# Shaping a nanobody against the OmpA-like domain of Brucella BMEII0036

The target is the OmpA-like domain of BMEII0036, a putative outer membrane lipoprotein of the type IV secretion system of Brucella melitensis biotype 1: WPARPPKQTVNVYFPQDVTVFRPTSAQINQLHTLLWPVPKHINVRGLTDNSCPPPGDTQVARVRALAIYNWLINQGVPASRITISYAPVKDYASNAPLSPGRVLNRRVDIEILRK

Our starting binder is a nanobody of 122 residues, numbered sequentially rather than by an antibody scheme: EVQLVESGGGLVQPGGSLRLSCAASGFTISRFFTAWYRQAPGKGRELVAGIFGDSFTLYADSVKGRFTISRDNAKNTLYLQMNSLRPEDTAVYYCAAIGMRDTLSMTEPDYWGQGTLVTVSS

Co-folded model of the target and the binder:
Amino acid sequence: WPARPPKQTVNVYFPQDVTVFRPTSAQINQLHTLLWPVPKHINVRGLTDNSCPPPGDTQVARVRALAIYNWLINQGVPASRITISYAPVKDYASNAPLSPGRVLNRRVDIEILRK
Amino acid sequence: EVQLVESGGGLVQPGGSLRLSCAASGFTISRFFTAWYRQAPGKGRELVAGIFGDSFTLYADSVKGRFTISRDNAKNTLYLQMNSLRPEDTAVYYCAAIGMRDTLSMTEPDYWGQGTLVTVSS
Repeated sequence: WPARPPKQTVNVYFPQDVTVFRPTSAQINQLHTLLWPVPKHINVRGLTDNSCPPPGDTQVARVRALAIYNWLINQGVPASRITISYAPVKDYASNAPLSPGRVLNRRVDIEILRK
Repeated sequence: EVQLVESGGGLVQPGGSLRLSCAASGFTISRFFTAWYRQAPGKGRELVAGIFGDSFTLYADSVKGRFTISRDNAKNTLYLQMNSLRPEDTAVYYCAAIGMRDTLSMTEPDYWGQGTLVTVSS
């Protein structure tokens, strides 16, 4: 079995204006596989729709990250190994049309660091 | 000057209830993630419950269904209703506030209260 990569990211998508984390069984299984053995560090990154979001969008992104943080500590991940942040999605200025591309930004990225 | 002042701790029997209060001054609690942490003897501080914005709450699994966090914005006060208390809930309970930043660790809030002792013993 090949060695695990030093950095893995799980993207968690949310419906519009939803901040409740309701993982599917597949997502739970994926995350449990990645959380054992307990990683050296986990970055929980809430994303927004643009690089200069309205304050409400920033609040939604932070609440999503906090929901995933709460789930992680309840799985037994030590709080000292988790950092919470948010960042604008860097591709907002791309040539993508005004469209469902904003759905891809309604997410939290769980970045798992093993080294 | 920012202050968080806890009250409402005490001695209670297993199965009993207590309500903790945290009066805040020097900032508006509704603009912060505000939370209760606890520290049992010989252990580190752990998050118990938190509240942010209009309706977001979180709880440690060990207290879910028994504890309820709430906030009174007019009084700038955070509350923790603790029901069905168990001996393992014995700890010093701290009120804490975490400002909205781009990066934060939940183990290092911006502000802490002095703590209030809760003892659950028969």

The site has two parts: a target helix running through Q59 to N74, and a neighbouring strand, I82 to Y86. The binder's F33, F52, F56 and L58 lie against the helix, while its CDR3 loop pairs with the strand, backbone to backbone. All structures and effects here are computed predictions and may not reflect real binding. We compare each variant with its parent, the best design up to that point.

## 1. D to E at position 102

We begin in CDR3 with D to E at position 102, and the ranking hardly moves. Aspartate holds target Y86 through a backbone pairing and a further hydrogen bond. Glutamate keeps just the pairing, while binder L47 gains contact with target I73. We keep aspartate.

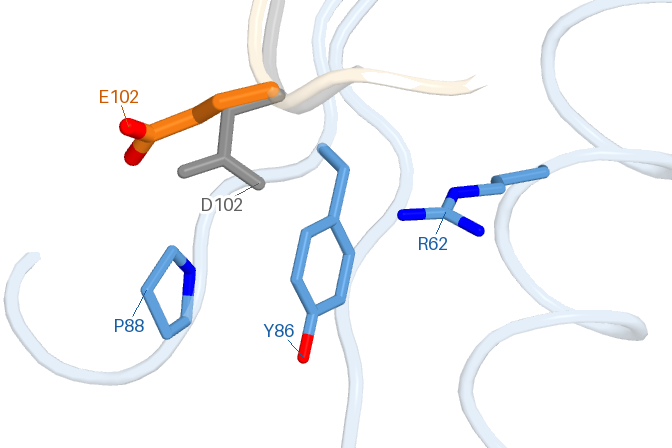
D to E at position 102, with the old side chain gray, the new one orange, and target R62, Y86 and P88 blue. Throughout, dashed lines are the polar contacts of just the one model drawn; some don't hold up in repeat predictions, and the text doesn't count them.

## 2. M to F at position 100

M to F at position 100, also in CDR3, ranks lower. Either side chain rests against target R62, but the binder's framework residue D61 loses its backbone hydrogen bond to target N74. Perhaps the rigid ring settles less easily than flexible methionine, which stays.

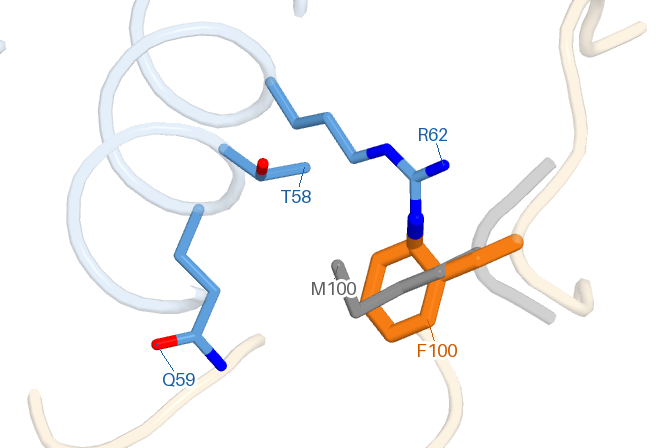
M to F at position 100, beside target T58, Q59 and R62.

## 3. M to I at position 106

With M to I at position 106, the modelled interface deteriorates sharply. This CDR3 methionine bridges helix and strand, touching target L66, Y69 and I84. With isoleucine, the binder cannot be placed reliably. Both residues are hydrophobic, so the long, unbranched shape probably matters, and we retain it.

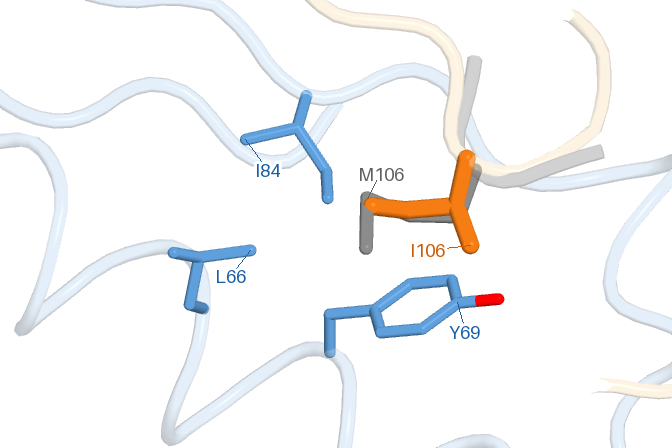
M to I at position 106, with target L66, Y69 and I84.

## 4. S to R at position 105

Next door, S to R at position 105 is expected to enhance affinity. Serine has no consistent partner, whereas arginine hydrogen-bonds to target T83 and the backbone of target S80. Its length and donor-rich tip plausibly span a gap that serine cannot. This variant becomes the parent.

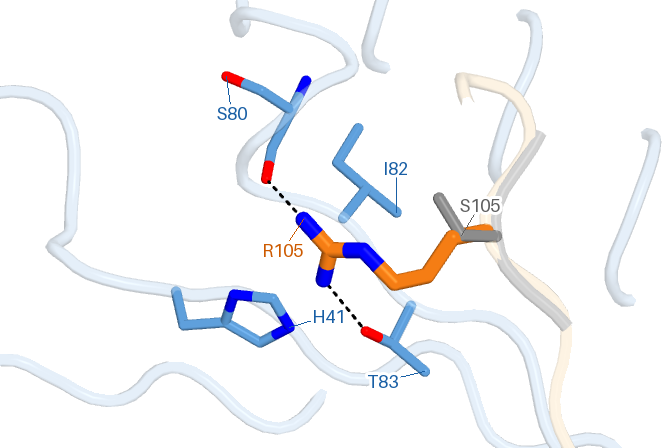
S to R at position 105, with target H41, S80, I82 and T83.

## 5. L to I at position 104

L to I at position 104 ranks slightly higher. The backbone pairing with target I84 persists, and isoleucine now packs against that residue too. Side chains branched at the beta carbon tend to suit strands, which may help this stretch of CDR3. We carry the mutation forward.

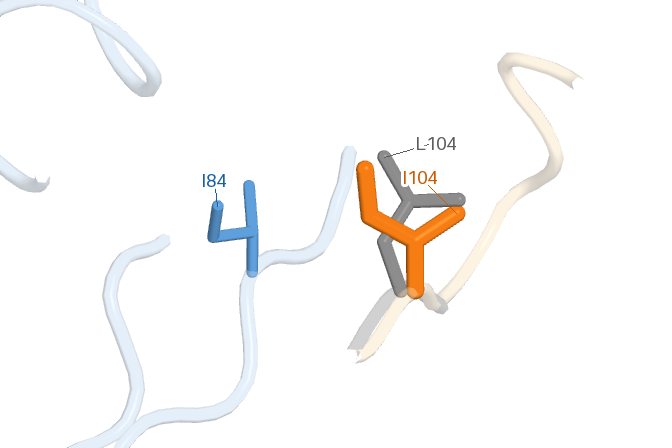
L to I at position 104, next to target I84.

## 6. D to E at position 102

On this new parent, D to E at position 102 again ranks about level. Both acids pair with the backbone of target Y86, and the longer glutamate adds packing on target P88 and a salt bridge to target K90. Such charge pairs compete with water and may yield little. Aspartate remains.

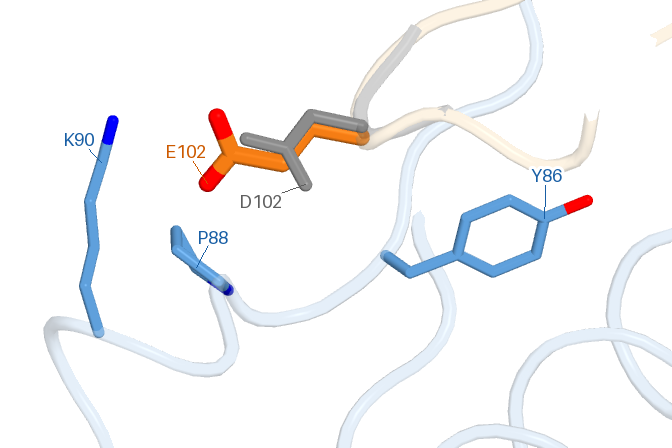
D to E at position 102, with target Y86, P88 and K90.

## 7. F to N at position 52

Turning to CDR2, F to N at position 52 is far inferior by the score. Phenylalanine spreads across Q59, R62, V63 and L66 of the target helix. With small, polar asparagine, the binder's position becomes uncertain, suggesting that the ring acts as an anchor. The parent stands.

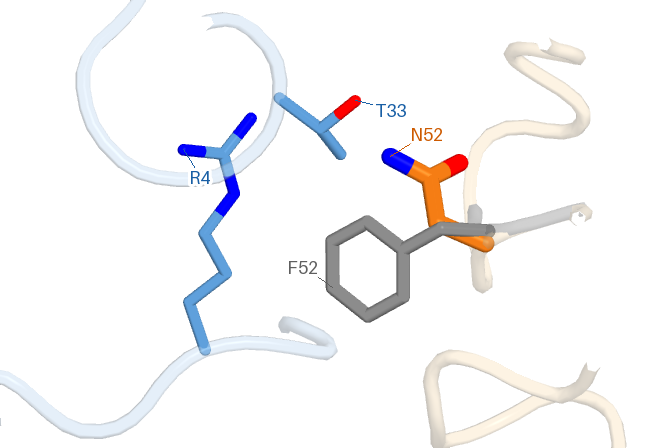
F to N at position 52, with the old binder laid onto the new pose and target R4 and T33 drawn.

## 8. D to T at position 54

D to T at position 54 leaves predicted affinity essentially unchanged. This CDR2 aspartate only grazes target Q59, and threonine finds no regular contact. Binder Y59 also loses a backbone hydrogen bond to target N74, at no evident cost. The position looks peripheral, and we leave it alone.

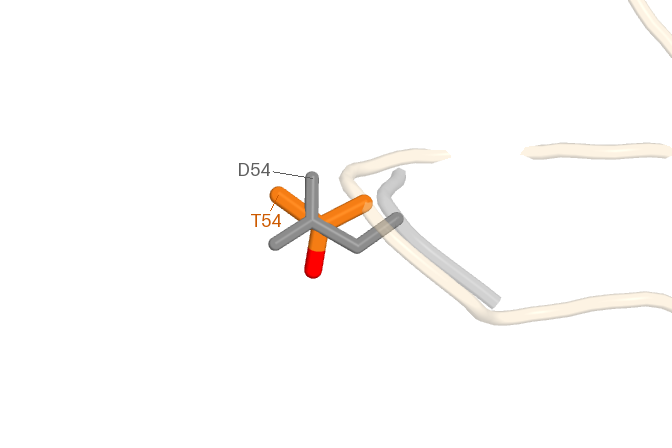
D to T at position 54, with no target residue near enough to draw.

## 9. T to N at position 107

Back in CDR3, T to N at position 107 roughly ties with the parent. Both small polar residues sit against the target loop at A79 and S80, so they seem interchangeable, although binder Y59 again gives up its bond to target N74. Threonine stays.

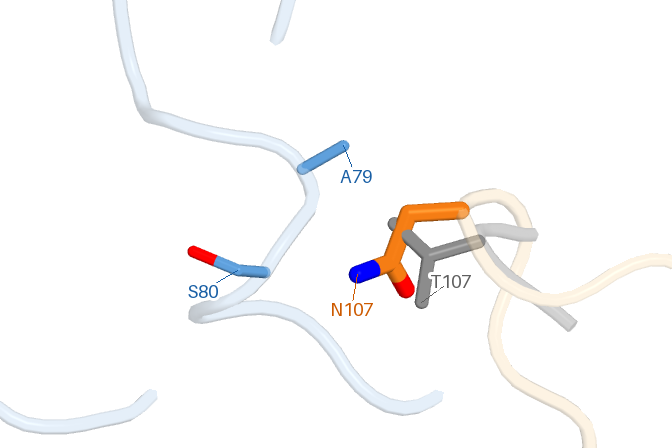
T to N at position 107, beside target A79 and S80.

## 10. R to Y at position 101

R to Y at position 101 is expected to reduce affinity. This CDR3 arginine makes no lasting contact, and tyrosine merely brushes target R62. Binder L58 picks up target Y69, while binder Y59 loses its bond to target N74. That loss was tolerated before, so the contacts do not explain the drop. We keep arginine.

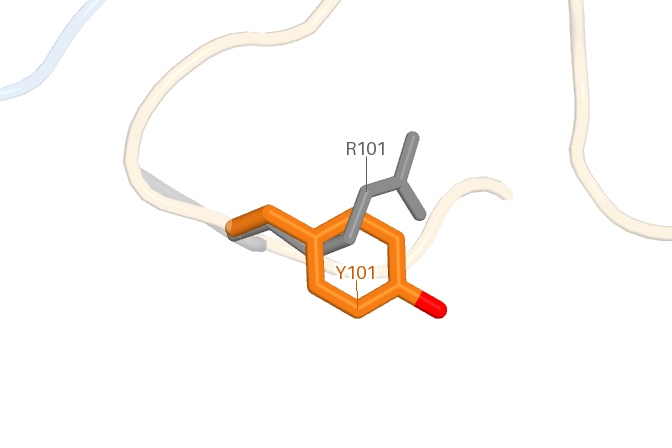
R to Y at position 101, with no target residue within drawing distance.

## 11. F to V at position 56

The modelled interface deteriorates with F to V at position 56. The CDR2 ring covers target V63, L66 and A67, but valine reaches only V63. Binder L58 gains target L66, yet hydrogen bonds disappear from binder M100 to target R62 and from binder R105 to target S80 and T83. A smaller side chain here may unsettle CDR3 as well, and the mutation is dropped.

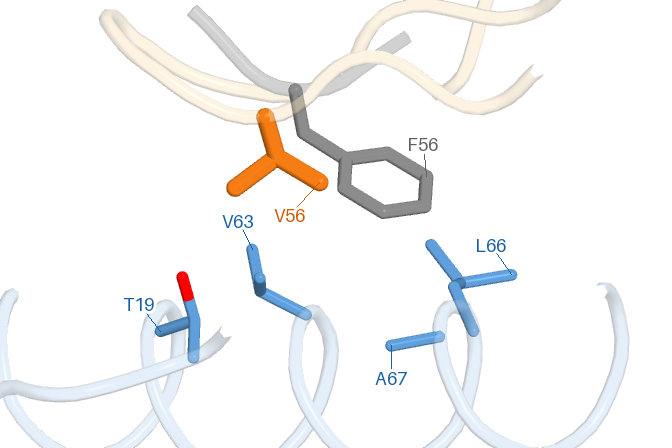
F to V at position 56, with target T19, V63, L66 and A67.

## 12. F to Y at position 56

F to Y at position 56 ranks alongside the parent. Tyrosine preserves the packing on target V63, L66 and A67 and adds hydrogen bonds to the backbone of L66 and A67. Taken with valine, this suggests that the ring's coverage matters more than extra polar contacts. Phenylalanine is retained.

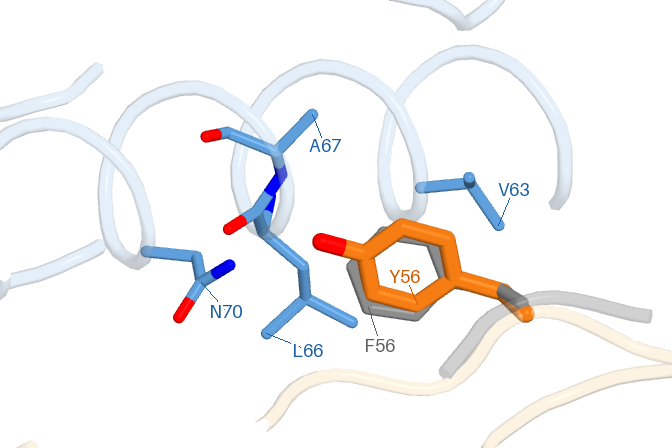
F to Y at position 56, with target V63, L66, A67 and N70.

## 13. G to K at position 99

G to K at position 99 is slightly superior by the score. Neither residue consistently touches the target, so the contacts offer no explanation. Replacing flexible glycine might steady the base of CDR3, but that is conjecture. Lysine joins the parent.

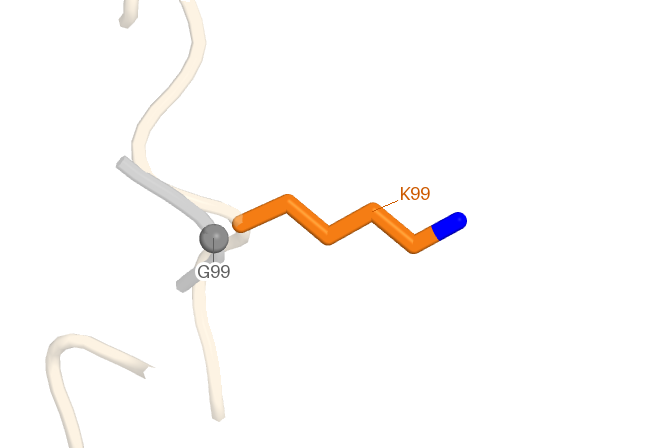
G to K at position 99, with no target residue close enough to show.

## 14. L to T at position 58

Little changes in the ranking with L to T at position 58. In CDR2, packing on target N70 gives way to a hydrogen bond with it. Binder F56 trades target V63 and A67 for N70, and binder F33 leaves target L66. Meanwhile, binder K64 and R101 gain hydrogen bonds to target N74 and R62, respectively. Gains and losses apparently cancel, and leucine stays.

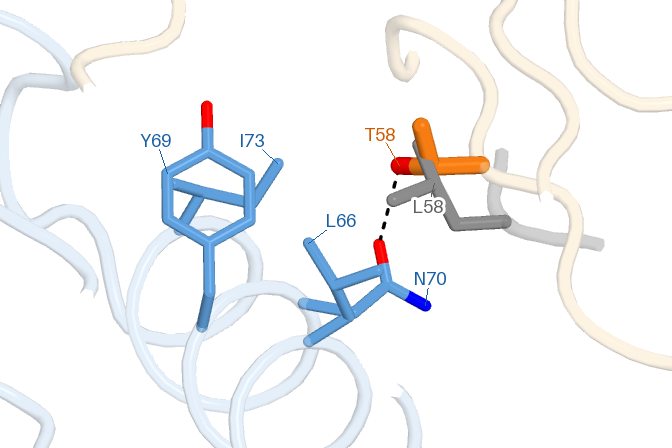
L to T at position 58, with target L66, Y69, N70 and I73.

## 15. M to F at position 100

On the current parent, M to F at position 100 ranks slightly lower. Methionine packs against target R62 and makes a backbone hydrogen bond to it. Phenylalanine loses that bond while extending its packing to target L66 and I84, and binder T103 settles against target S85. Both tests of this ring cost a backbone hydrogen bond somewhere, hinting at an awkward fit. We keep methionine.

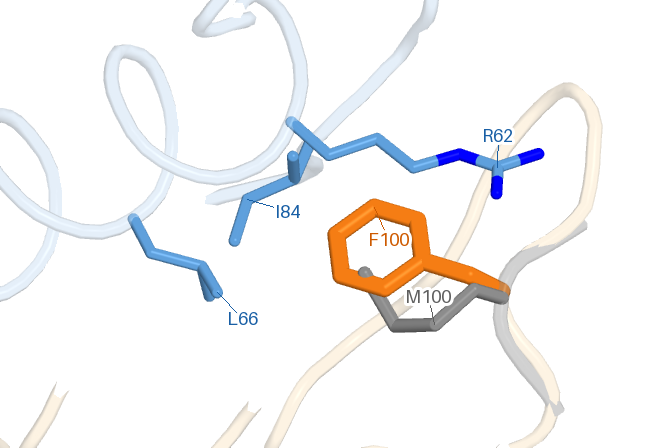
M to F at position 100, with target R62, L66 and I84.

## 16. F to Y at position 52

F to Y at position 52 is expected to leave affinity much as it is. Tyrosine covers the same helical patch and hydrogen-bonds to target Q59 and R62. Binder L58 also gains target Y69, and binder M100 and R101 reach target Y86. Recalling asparagine, we can infer that the ring does most of the work. The parent is unchanged.

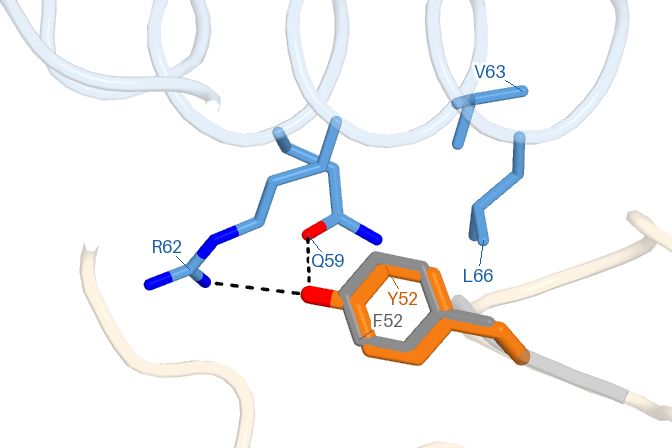
F to Y at position 52, with target Q59, R62, V63 and L66.

## 17. T to Q at position 103

T to Q at position 103 is about equal by the score. Threonine skims target T83, I84 and S85, whereas glutamine rests on T83. Binder R105 adds packing there too, as does binder M100 on target Y86. These extra CDR3 contacts bring no clear benefit, so threonine stays.

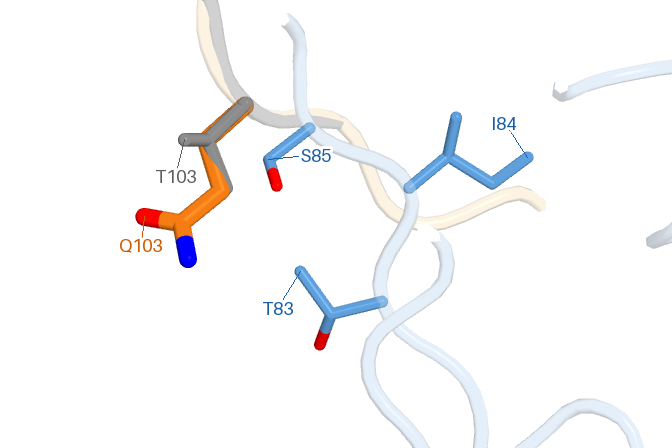
T to Q at position 103, beside target T83, I84 and S85.

## What this target wants from a binder

The best design is variant 13, which combines S to R at position 105, L to I at position 104 and G to K at position 99. It ranks far higher than the start, and its interface is predicted with confidence.

Here is its sequence: EVQLVESGGGLVQPGGSLRLSCAASGFTISRFFTAWYRQAPGKGRELVAGIFGDSFTLYADSVKGRFTISRDNAKNTLYLQMNSLRPEDTAVYYCAAIKMRDTIRMTEPDYWGQGTLVTVSS

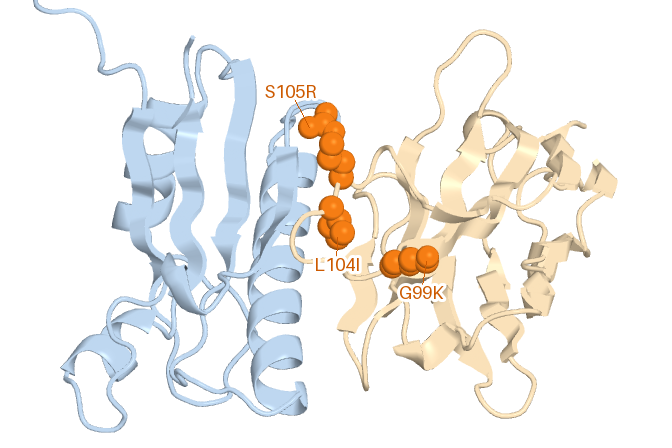
The whole final complex, with the target pale blue, the binder pale orange, and side chains that differ from the start as orange spheres.

On the target helix, the predictions favor aromatic rings at binder positions 52 and 56, covering target V63 and L66. Phenylalanine and tyrosine serve about equally. Binder F33, L58, Y59 and D61 extend the footprint along the helix to target N74.

Along the target strand, they favor backbone pairing through binder positions 102 and 104, with either acid at 102 and a slight preference for isoleucine over leucine at 104. Arginine at 105 supplies the reach to bond with target S80 and T83. Methionine is preferred at 106, between helix and strand, and at 100, against target R62. Lysine at 99 helps a little without steady contact, while positions 54, 58, 103 and 107 tolerate the polar replacements tried.

The predictions argue most strongly against a small polar residue at binder position 52 or branched isoleucine at 106. They also disfavor valine at 56, phenylalanine at 100 and tyrosine at 101. Added hydrogen bonds often leave the ranking unchanged, so the favored binder first preserves its aromatic cover on the helix and its methionine bridge to the strand.